# Substitutions in a nanobody against a Desulfuromonadales acylphosphatase

The starting design is a nanobody (VHH) that lays its CDR3 alongside a strand of the target, an acylphosphatase from Desulfuromonadales.

Target sequence: MSCFAHQYADEDYLRVLLTIRGQVQGVSFRKQALKRALELNVSGWIKNLDDGSVQGCLEGAAPDVEELLQWCSLGPEPARVQSIESEFHDYAGEFDGFYIIYPD

Starting nanobody: QVQLQESGGGLVQAGGSLRLSCAASGSTPNILIMGWYRQAPGKQRELVAHSDLGGNTEYADSVKGRFTISRDNAKNTVYLQMNSLKPEDTAVYYCNALKARSPTILILYWGQGTQVTVSS

Modelled complex:
């Protein structure tokens, strides 16, 4: 059971902007997040920031977004997540899939 | 910024008891949920128990009746009383805390973990 599940239980759809801090780059975080997002039918994006954090936006049905958010709070096995900041917004239906954004 | 410090882990014989503590320090107002997770080698980290500000608790099925979570809101500290320990309970136990920075911004923090080893 995710600790997030009780915070937004009444919503049908969620949009979450997240920032993940810790040892989270160079550990296949973005690739694994993409795989999980496709399995869960969650749309949005994920990218590495220059400060070493991982940022993303998750949109989808509330149970699916909550499951992906819970996975992001742990990360893949090599990762060491220290914190995850989640900002909740109204669902917009903005994305047609899930994408890794690479720096220029 | 919230820092979480676990303590109370160690080696114990099967059937024994341990009590874990996790103290939150730093910017501690509005910690909504504190909890315990565990990770055995080669397994995914799993929920053990968590407790909200109102004293509502949830437990993993595998620990119900043996483990008790409690929370001292004044000290921003959560405890896990572990009784009737089994070798299957051997894991690194992690504390976490969910803080609301605003009505729409939640931050989940993890502790560093404490090892619990239950010998047969």
């Amino acid at each position: 059971m995710s600790c997030f599940a009780h915070q937004y239980a009444d919503e049908d759809y969620l949009r979450v902007l997240l920032t993940i801090r810790g040892q989270v780059q160079g550990v296949s975080f973005r690739k694994q997040a993409l795989k999980r997002a496709l399995e869960l039918n969650v749309s949005g994006w994920i990218k590495n920031l220059d400060d070493g954090s991982v940022q993303g936006c998750l949109e989808g049905a509330a149970p699916d977004v909550e499951e992906l958010l819970q996975w992001c709070s742990l990360g893949p096995e090599p990762a060491r997540v220290q914190s995850i900041e989640s900002e909740f917004h109204d669902y917009a239906g903005e994305f047609d899939g899930f994408y890794i954004i690479y720096p220029d | 910024q919230v820092q979480l410090q676990e303590s109370g882990g160690g080696l114990v014989q099967a059937g024994g008891s341990l009590r874990l503590s996790c103290a939150a320090s730093g910017s501690t107002p509005n910690i909504l949920i504190m909890g315990w997770y565990r990770q055995a080698p080669g397994k995914q980290r799993e929920l053990v128990a968590h407790s909200d500000l109102g004293g509502n608790t949830e437990y993993a099925d595998s620990v119900k009746g043996r483990f008790t979570i409690s929370r001292d809101n004044a000290k921003n500290t959560v405890y896990l009383q572990m009784n009737s320990l089994k070798p299957e309970d051997t894991a690194v136990y992690y504390c976490n805390a969910l803080k609301a920075r605003s009505p729409t911004i939640l931050i989940l923090y993890w502790g560093q973990g404490t090892q619990v080893t239950v010998s047969s």

Numbering runs sequentially along each chain, with no antibody scheme. The structures and binding effects described here are all computed, and none has been measured.

Binder T104, L106, L108 and W110 form backbone hydrogen bonds with target F88, S86, I84 and Q82, respectively, much as an added β-strand would. Along this pairing the side chains alternate. Binder L106 and L108, together with L98, face the target's N-terminal loop around C3, F4 and Q7, while binder I105, I107 and Y109 lie over target E87, E85 and S83. Binder R101 forms a salt bridge with target E85, and the framework residues R45 and W110 rest against L74 on a target helix.

Each design is compared with the parent sequence, meaning the best one so far. All substitutions are in the binder.

## I107V/L108I

Binder I107 lies against target E85, and L108 touches target C3, F4 and I84. With the first shortened and the second branched nearer the backbone, the design ranks worse. V107 still meets E85, but I108 no longer reaches C3, and binder L98 and H50 lose their contacts with the N-terminal loop. Side-chain shape may matter at 108, although the two substitutions cannot be separated here.

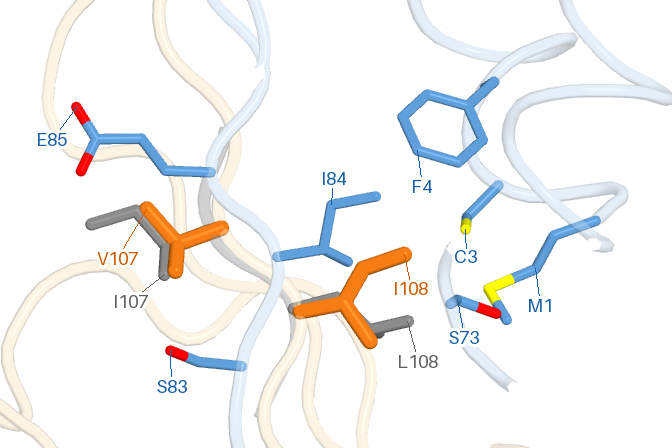
I107V/L108I near target C3, F4, I84 and E85, with old side chains gray, new ones orange and target residues blue. Dashes in these pictures mark polar contacts in a single prediction; only those that persist from model to model count as bonds in the text.

## L98H/I107H

Histidines replace binder L98, which touches target F4 and Q7, and I107, which covers target E85. The result is a large predicted loss, and the nanobody cannot be placed reliably. Polar rings may be poor substitutes for these aliphatic surfaces, but there are no trustworthy contacts to test that idea.

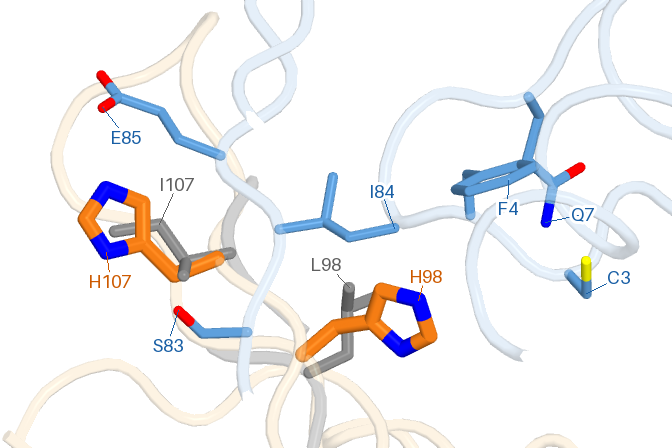
L98H/I107H with target F4, Q7 and E85.

## I105R/Y109R

Binder I105 spans target E85 and E87, while Y109 sits on target S83. Arginine at both positions greatly reduces predicted binding. R105 touches E87 but leaves E85, forming no salt bridge, and R109 stays on S83. Binder H50, L98 and P103 also lose contacts with the N-terminal loop. Nearby acidic residues are apparently not enough to make added positive charge useful.

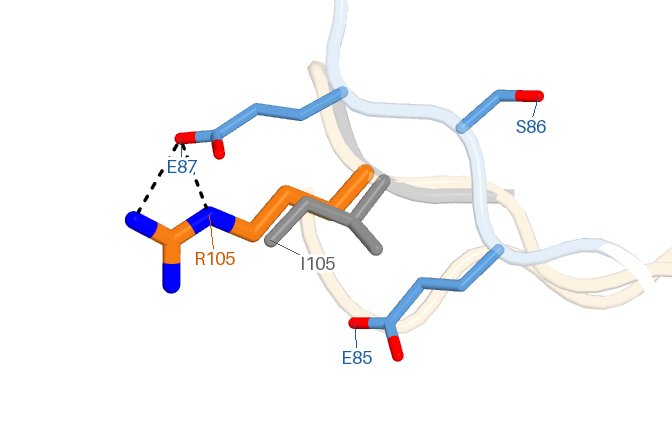
I105R beside target E85, S86 and E87.

## I105Y/L108H

This design puts rings on both faces of the binder strand, at I105 over target E85 and E87 and at L108 against target C3, F4 and I84. It ranks far worse, with no dependable model of the complex. Either ring could be at fault, and histidine also brings polarity to a largely hydrophobic patch.

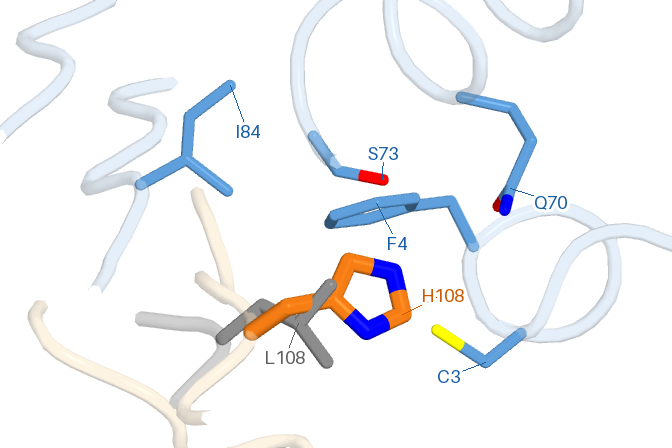
L108H laid onto the parent's pose, near target C3, F4 and I84.

## I107Y/L108Q

Tyrosine replaces binder I107 next to target E85, and glutamine replaces L108 next to target C3, F4 and I84. Predicted binding falls sharply, and the nanobody adopts a different pose. Y107 now meets target Y102. Q108 hydrogen-bonds to target K47, touches target I101 and pairs its backbone with target Y102 and D104. The move to the target's C-terminal end suggests that the altered strand no longer suits the original site.

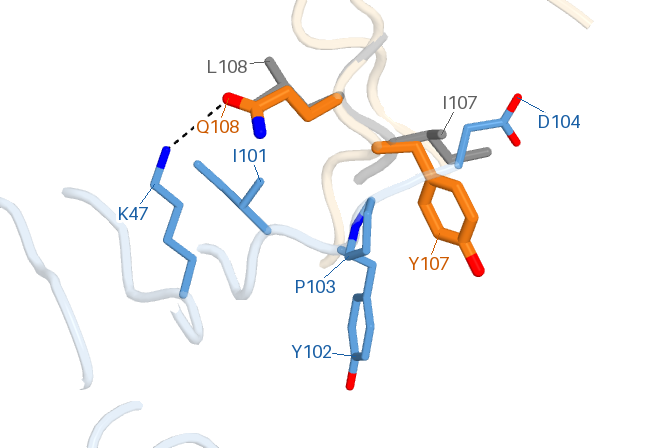
I107Y/L108Q with target K47, I101, Y102 and D104.

## L98H/L108Y

Binder L98 and L108 both touch target F4, with L98 also reaching Q7 and L108 reaching C3 and I84. Exchanging them for histidine and tyrosine gives a large predicted loss and leaves the pose uncertain. Two rigid rings might crowd the space around F4.

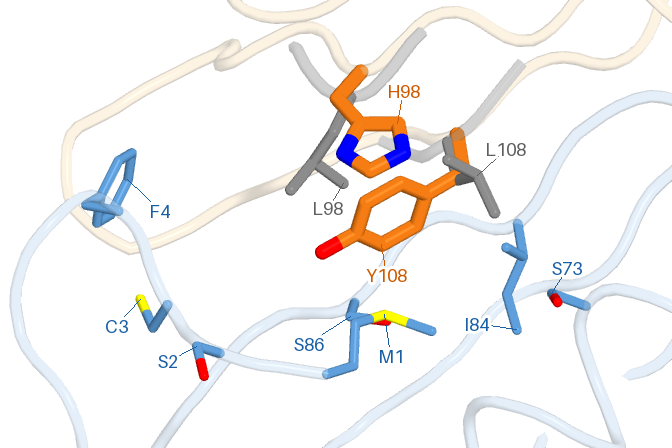
L98H/L108Y near target C3, F4 and I84.

## L106N/L108Y

Binder L106 lies between target Q7 and F88, and L108 covers target C3, F4 and I84. With asparagine and tyrosine in their places, predicted binding is reduced, though the strand pairing at both positions survives.

N106 hydrogen-bonds to Q7 and the F4 backbone while still touching F88. Y108 keeps C3 and F4 but trades its packing against I84 for target S73, and binder L98 and H50 lose their contacts. Position 106 can evidently find polar partners, but these seem not to make up for the altered packing nearby.

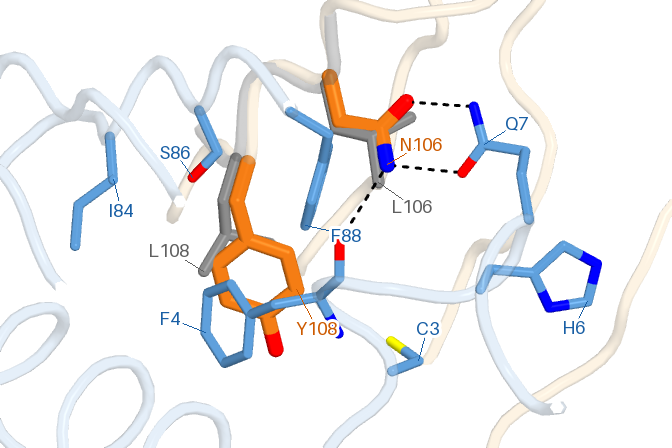
L106N/L108Y among target C3, F4, Q7, I84 and F88.

## L98F/I107R

Phenylalanine takes the place of binder L98 beside target F4 and Q7, and arginine that of I107 over target E85. The design ranks far worse. Aromatic stacking and a salt bridge are both conceivable here, but the prediction settles on no arrangement that would support either.

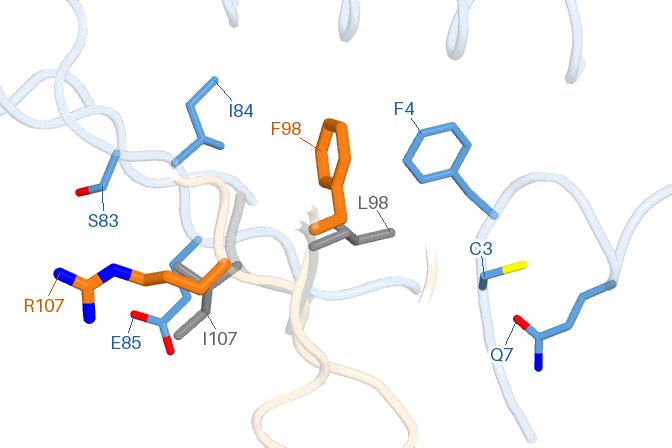
L98F/I107R with target F4, Q7 and E85.

## I107N/L108Y

Binder I107, on target E85, becomes a small amide, while L108, on target C3, F4 and I84, becomes tyrosine. Predicted binding is much reduced, and the placement is unreliable. Asparagine favors a β-strand less than isoleucine does, which may add to any difficulty in fitting the tyrosine.

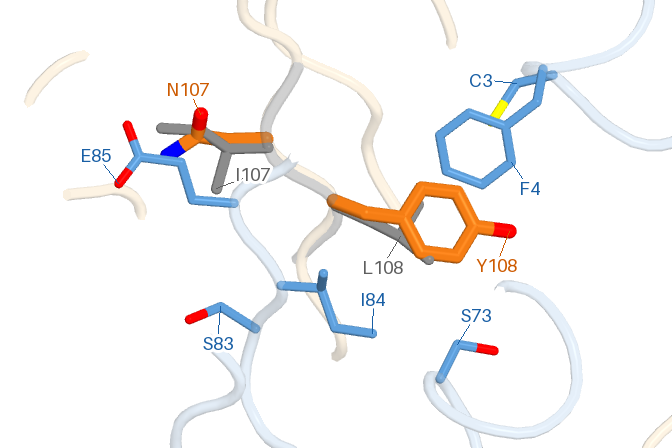
I107N/L108Y near target C3, F4, I84 and E85.

## L98M/L108E

Here a flexible methionine replaces binder L98 at target F4 and Q7, and an acid replaces L108 at target C3, F4 and I84. There is a predicted loss, along with a change of pose. M98 and E108 both touch target I101, and E108 forms a salt bridge with target K47 and backbone hydrogen bonds with target Y102 and D104. As with glutamine, a polar residue at 108 appears to find its partners away from the hydrophobic patch.

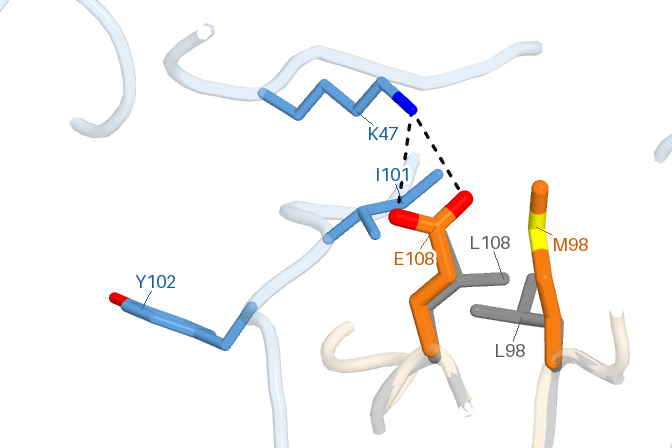
L98M/L108E with target K47, I101 and Y102.

## E58Y/I105E

Binder E58, in CDR2, touches target M1 and hydrogen-bonds to target H6, while I105 rests on target E85 and E87. The substituted design is predicted to bind far worse, and no convincing complex emerges. Charge repulsion between E105 and the target glutamates is plausible, though the change at 58 may contribute.

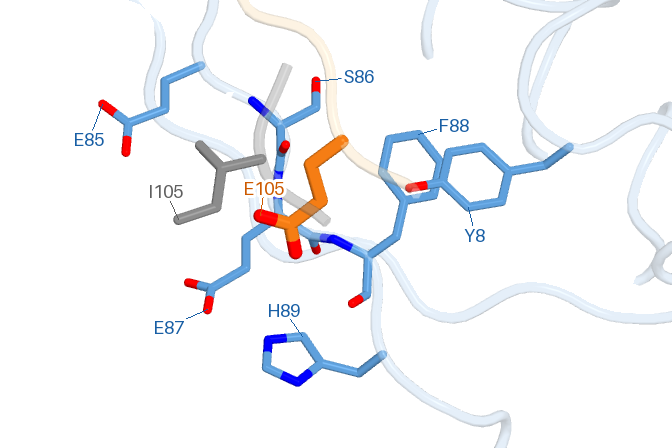
I105E laid onto the parent's pose, beside target E85 and E87.

## E58G/L108Y

Glycine removes the binder E58 side chain that meets target M1 and H6, and tyrosine enlarges L108 at target C3, F4 and I84. A large predicted loss follows, without a well-defined pose. The pair may disturb the hold on the N-terminal loop from two sides at once.

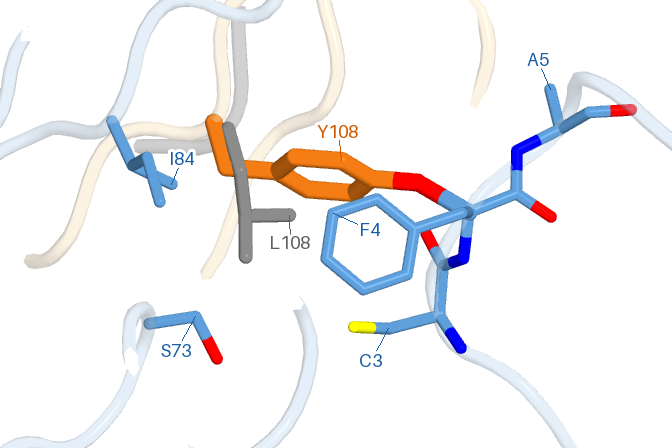
L108Y near target C3, F4, S73 and I84.

## L98W/L108T

Binder L98 grows to tryptophan beside target F4 and Q7, while L108 shrinks to threonine beside target C3, F4 and I84. This ranks far worse, and the nanobody's position is unresolved. Extra bulk at one position apparently does not compensate for lost hydrophobic surface at the other.

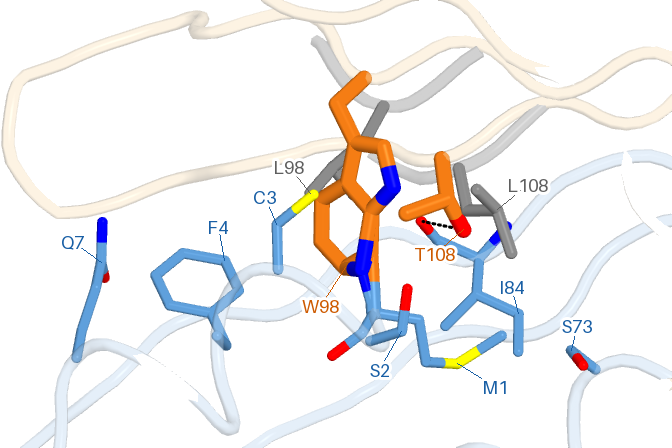
L98W/L108T with target C3, F4, Q7 and I84.

## L106W/L108R

Both leucines of the binder strand become larger, L106 at target Q7 and F88 and L108 at target C3, F4 and I84. Predicted binding drops steeply, with no credible placement. Crowding and a charge on the hydrophobic patch are both possible causes. The starting design is still the parent sequence.

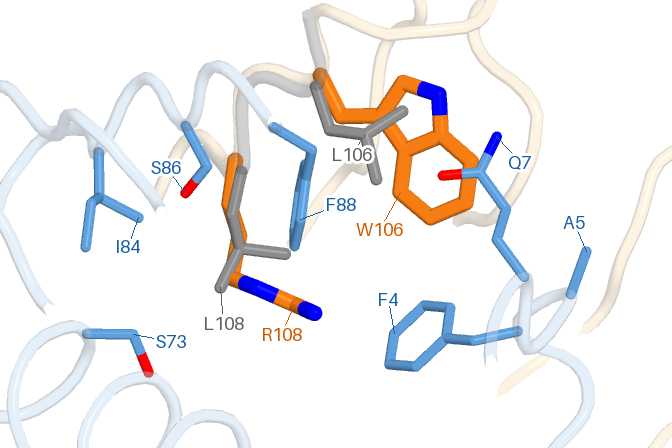
L106W/L108R among target F4, Q7, I84 and F88.

## R101K/I107V

Both binder residues meet target E85, R101 through a salt bridge and I107 through packing. With lysine and valine, predicted binding is improved, and this design becomes the parent sequence.

K101 keeps the salt bridge and V107 the packing, while target C3 is now touched by binder L98 instead of H50 and L108. These small shifts do not clearly explain the gain. Since I107V also appears in the poorer I107V/L108I design, valine looks acceptable and suspicion there falls on L108I. Neither substitution in the present pair can be credited alone.

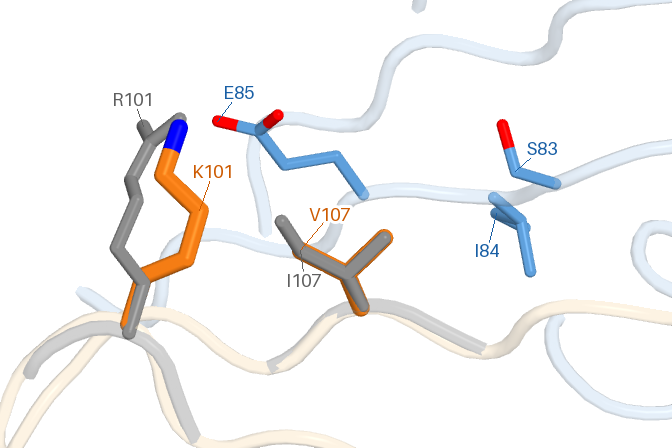
R101K/I107V beside target S83, I84 and E85.

## I33W/L106H

In the new parent, binder I33 of CDR1 touches target C3, and L106 contacts target F4, Q7, Y8 and F88. Tryptophan and histidine give a predicted gain, and both are carried forward with K101 and V107.

W33 stays on C3. H106 gives up the contacts with F4, Y8 and F88 but lies against Q7, hydrogen-bonds to it and keeps the backbone pairing with target S86. Binder L108 regains C3, while L98 loses its target contacts. A broader surface at 33 or a polar partner for Q7 could explain the gain. N106 also bonded to Q7 in a poorer design, so that bond is no guarantee.

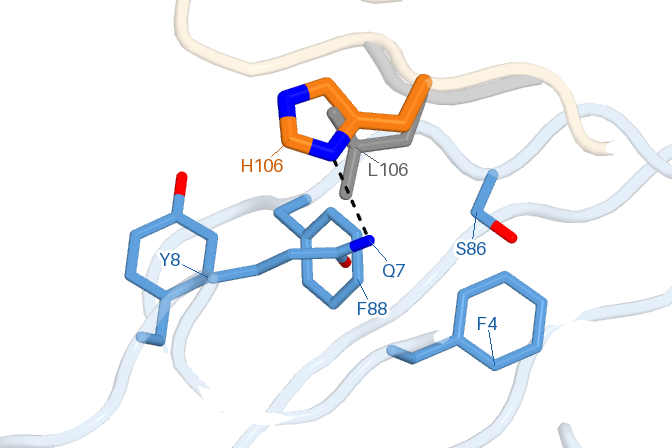
L106H among target F4, Q7, Y8, S86 and F88.

## I105L/L108T

Binder I105, over target E85 and E87, becomes leucine, and L108, on target C3, F4 and I84, becomes threonine. The design is predicted to bind far worse than its parent. L105 keeps the same partners, but T108 holds only I84, and binder H106 loses Q7. New contacts from binder L98 to F4 and W110 to target S73 do not offset this. Threonine is probably too short to link the target strand with the N-terminal loop.

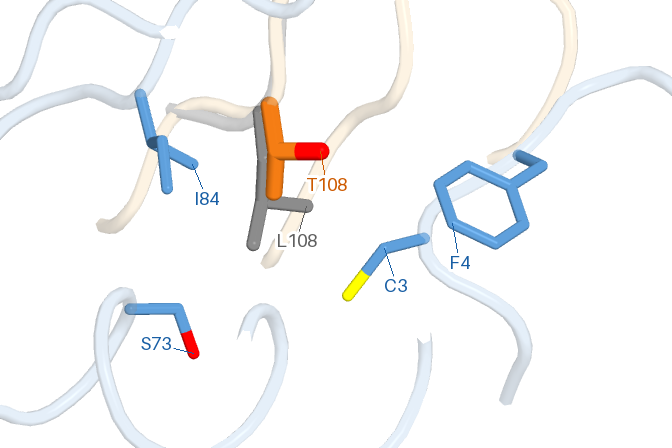
L108T with target C3, F4, S73 and I84.

## K101V/L108Y

Valine replaces binder K101, the salt-bridge partner of target E85, and tyrosine replaces L108 at target C3, F4 and I84. The outcome is a large predicted loss. V101 makes no lasting contact with the target, and Y108 touches C3, S73 and I84 but not F4. Binder H106 also lets go of Q7, and E58 of target M1. Both the missing charge pair and the looser hold on the loop are likely costs.

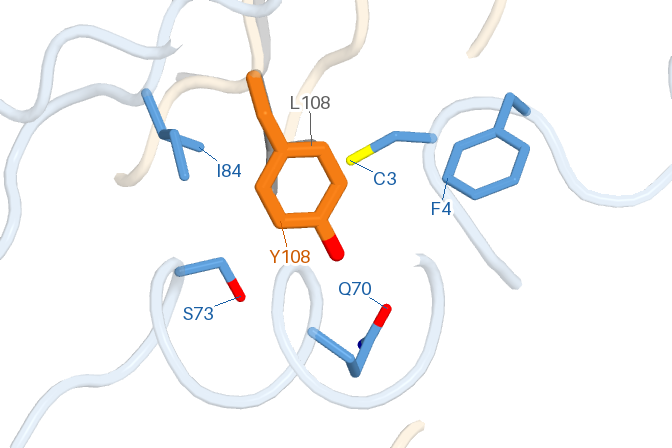
L108Y near target C3, F4, Q70, S73 and I84.

## The resulting design

The best design overall is I33W/R101K/L106H/I107V. It is predicted to bind better than the starting nanobody, and its interface is modelled with confidence.

Final nanobody: QVQLQESGGGLVQAGGSLRLSCAASGSTPNILWMGWYRQAPGKQRELVAHSDLGGNTEYADSVKGRFTISRDNAKNTVYLQMNSLKPEDTAVYYCNALKAKSPTIHVLYWGQGTQVTVSS

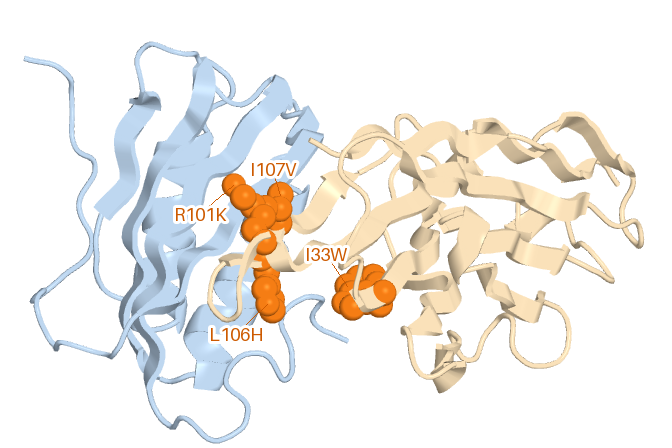
The final complex, with the target pale blue, the binder pale orange and side chains that differ from the start as orange spheres.

## What this target wants from a binder

The predictions favor a binder strand paired with target Q82 to F88 through positions 104, 106, 108 and 110, with W110 and R45 resting against target L74. At 108 they favor leucine, which spans target C3, F4 and I84. Every design that replaces it ranks worse, whether with an isomer, a ring, a polar group or a charge, although each also carries another substitution.

Over target E85 and E87, the favored side chains are compact and β-branched, with isoleucine at 105 and valine in the best design at 107. The positive charge that pairs with E85 belongs at 101, and designs with arginine at 105, 107 or 109 fare poorly. Toward the N-terminal loop, the predictions favor tryptophan at 33 against target C3 together with histidine at 106 bonded to target Q7.

They give no support for replacing binder L98, E58 or Y109. They argue against an acid at 105, rings at 105 or 107, and above all disturbing the hydrophobic fit at 108.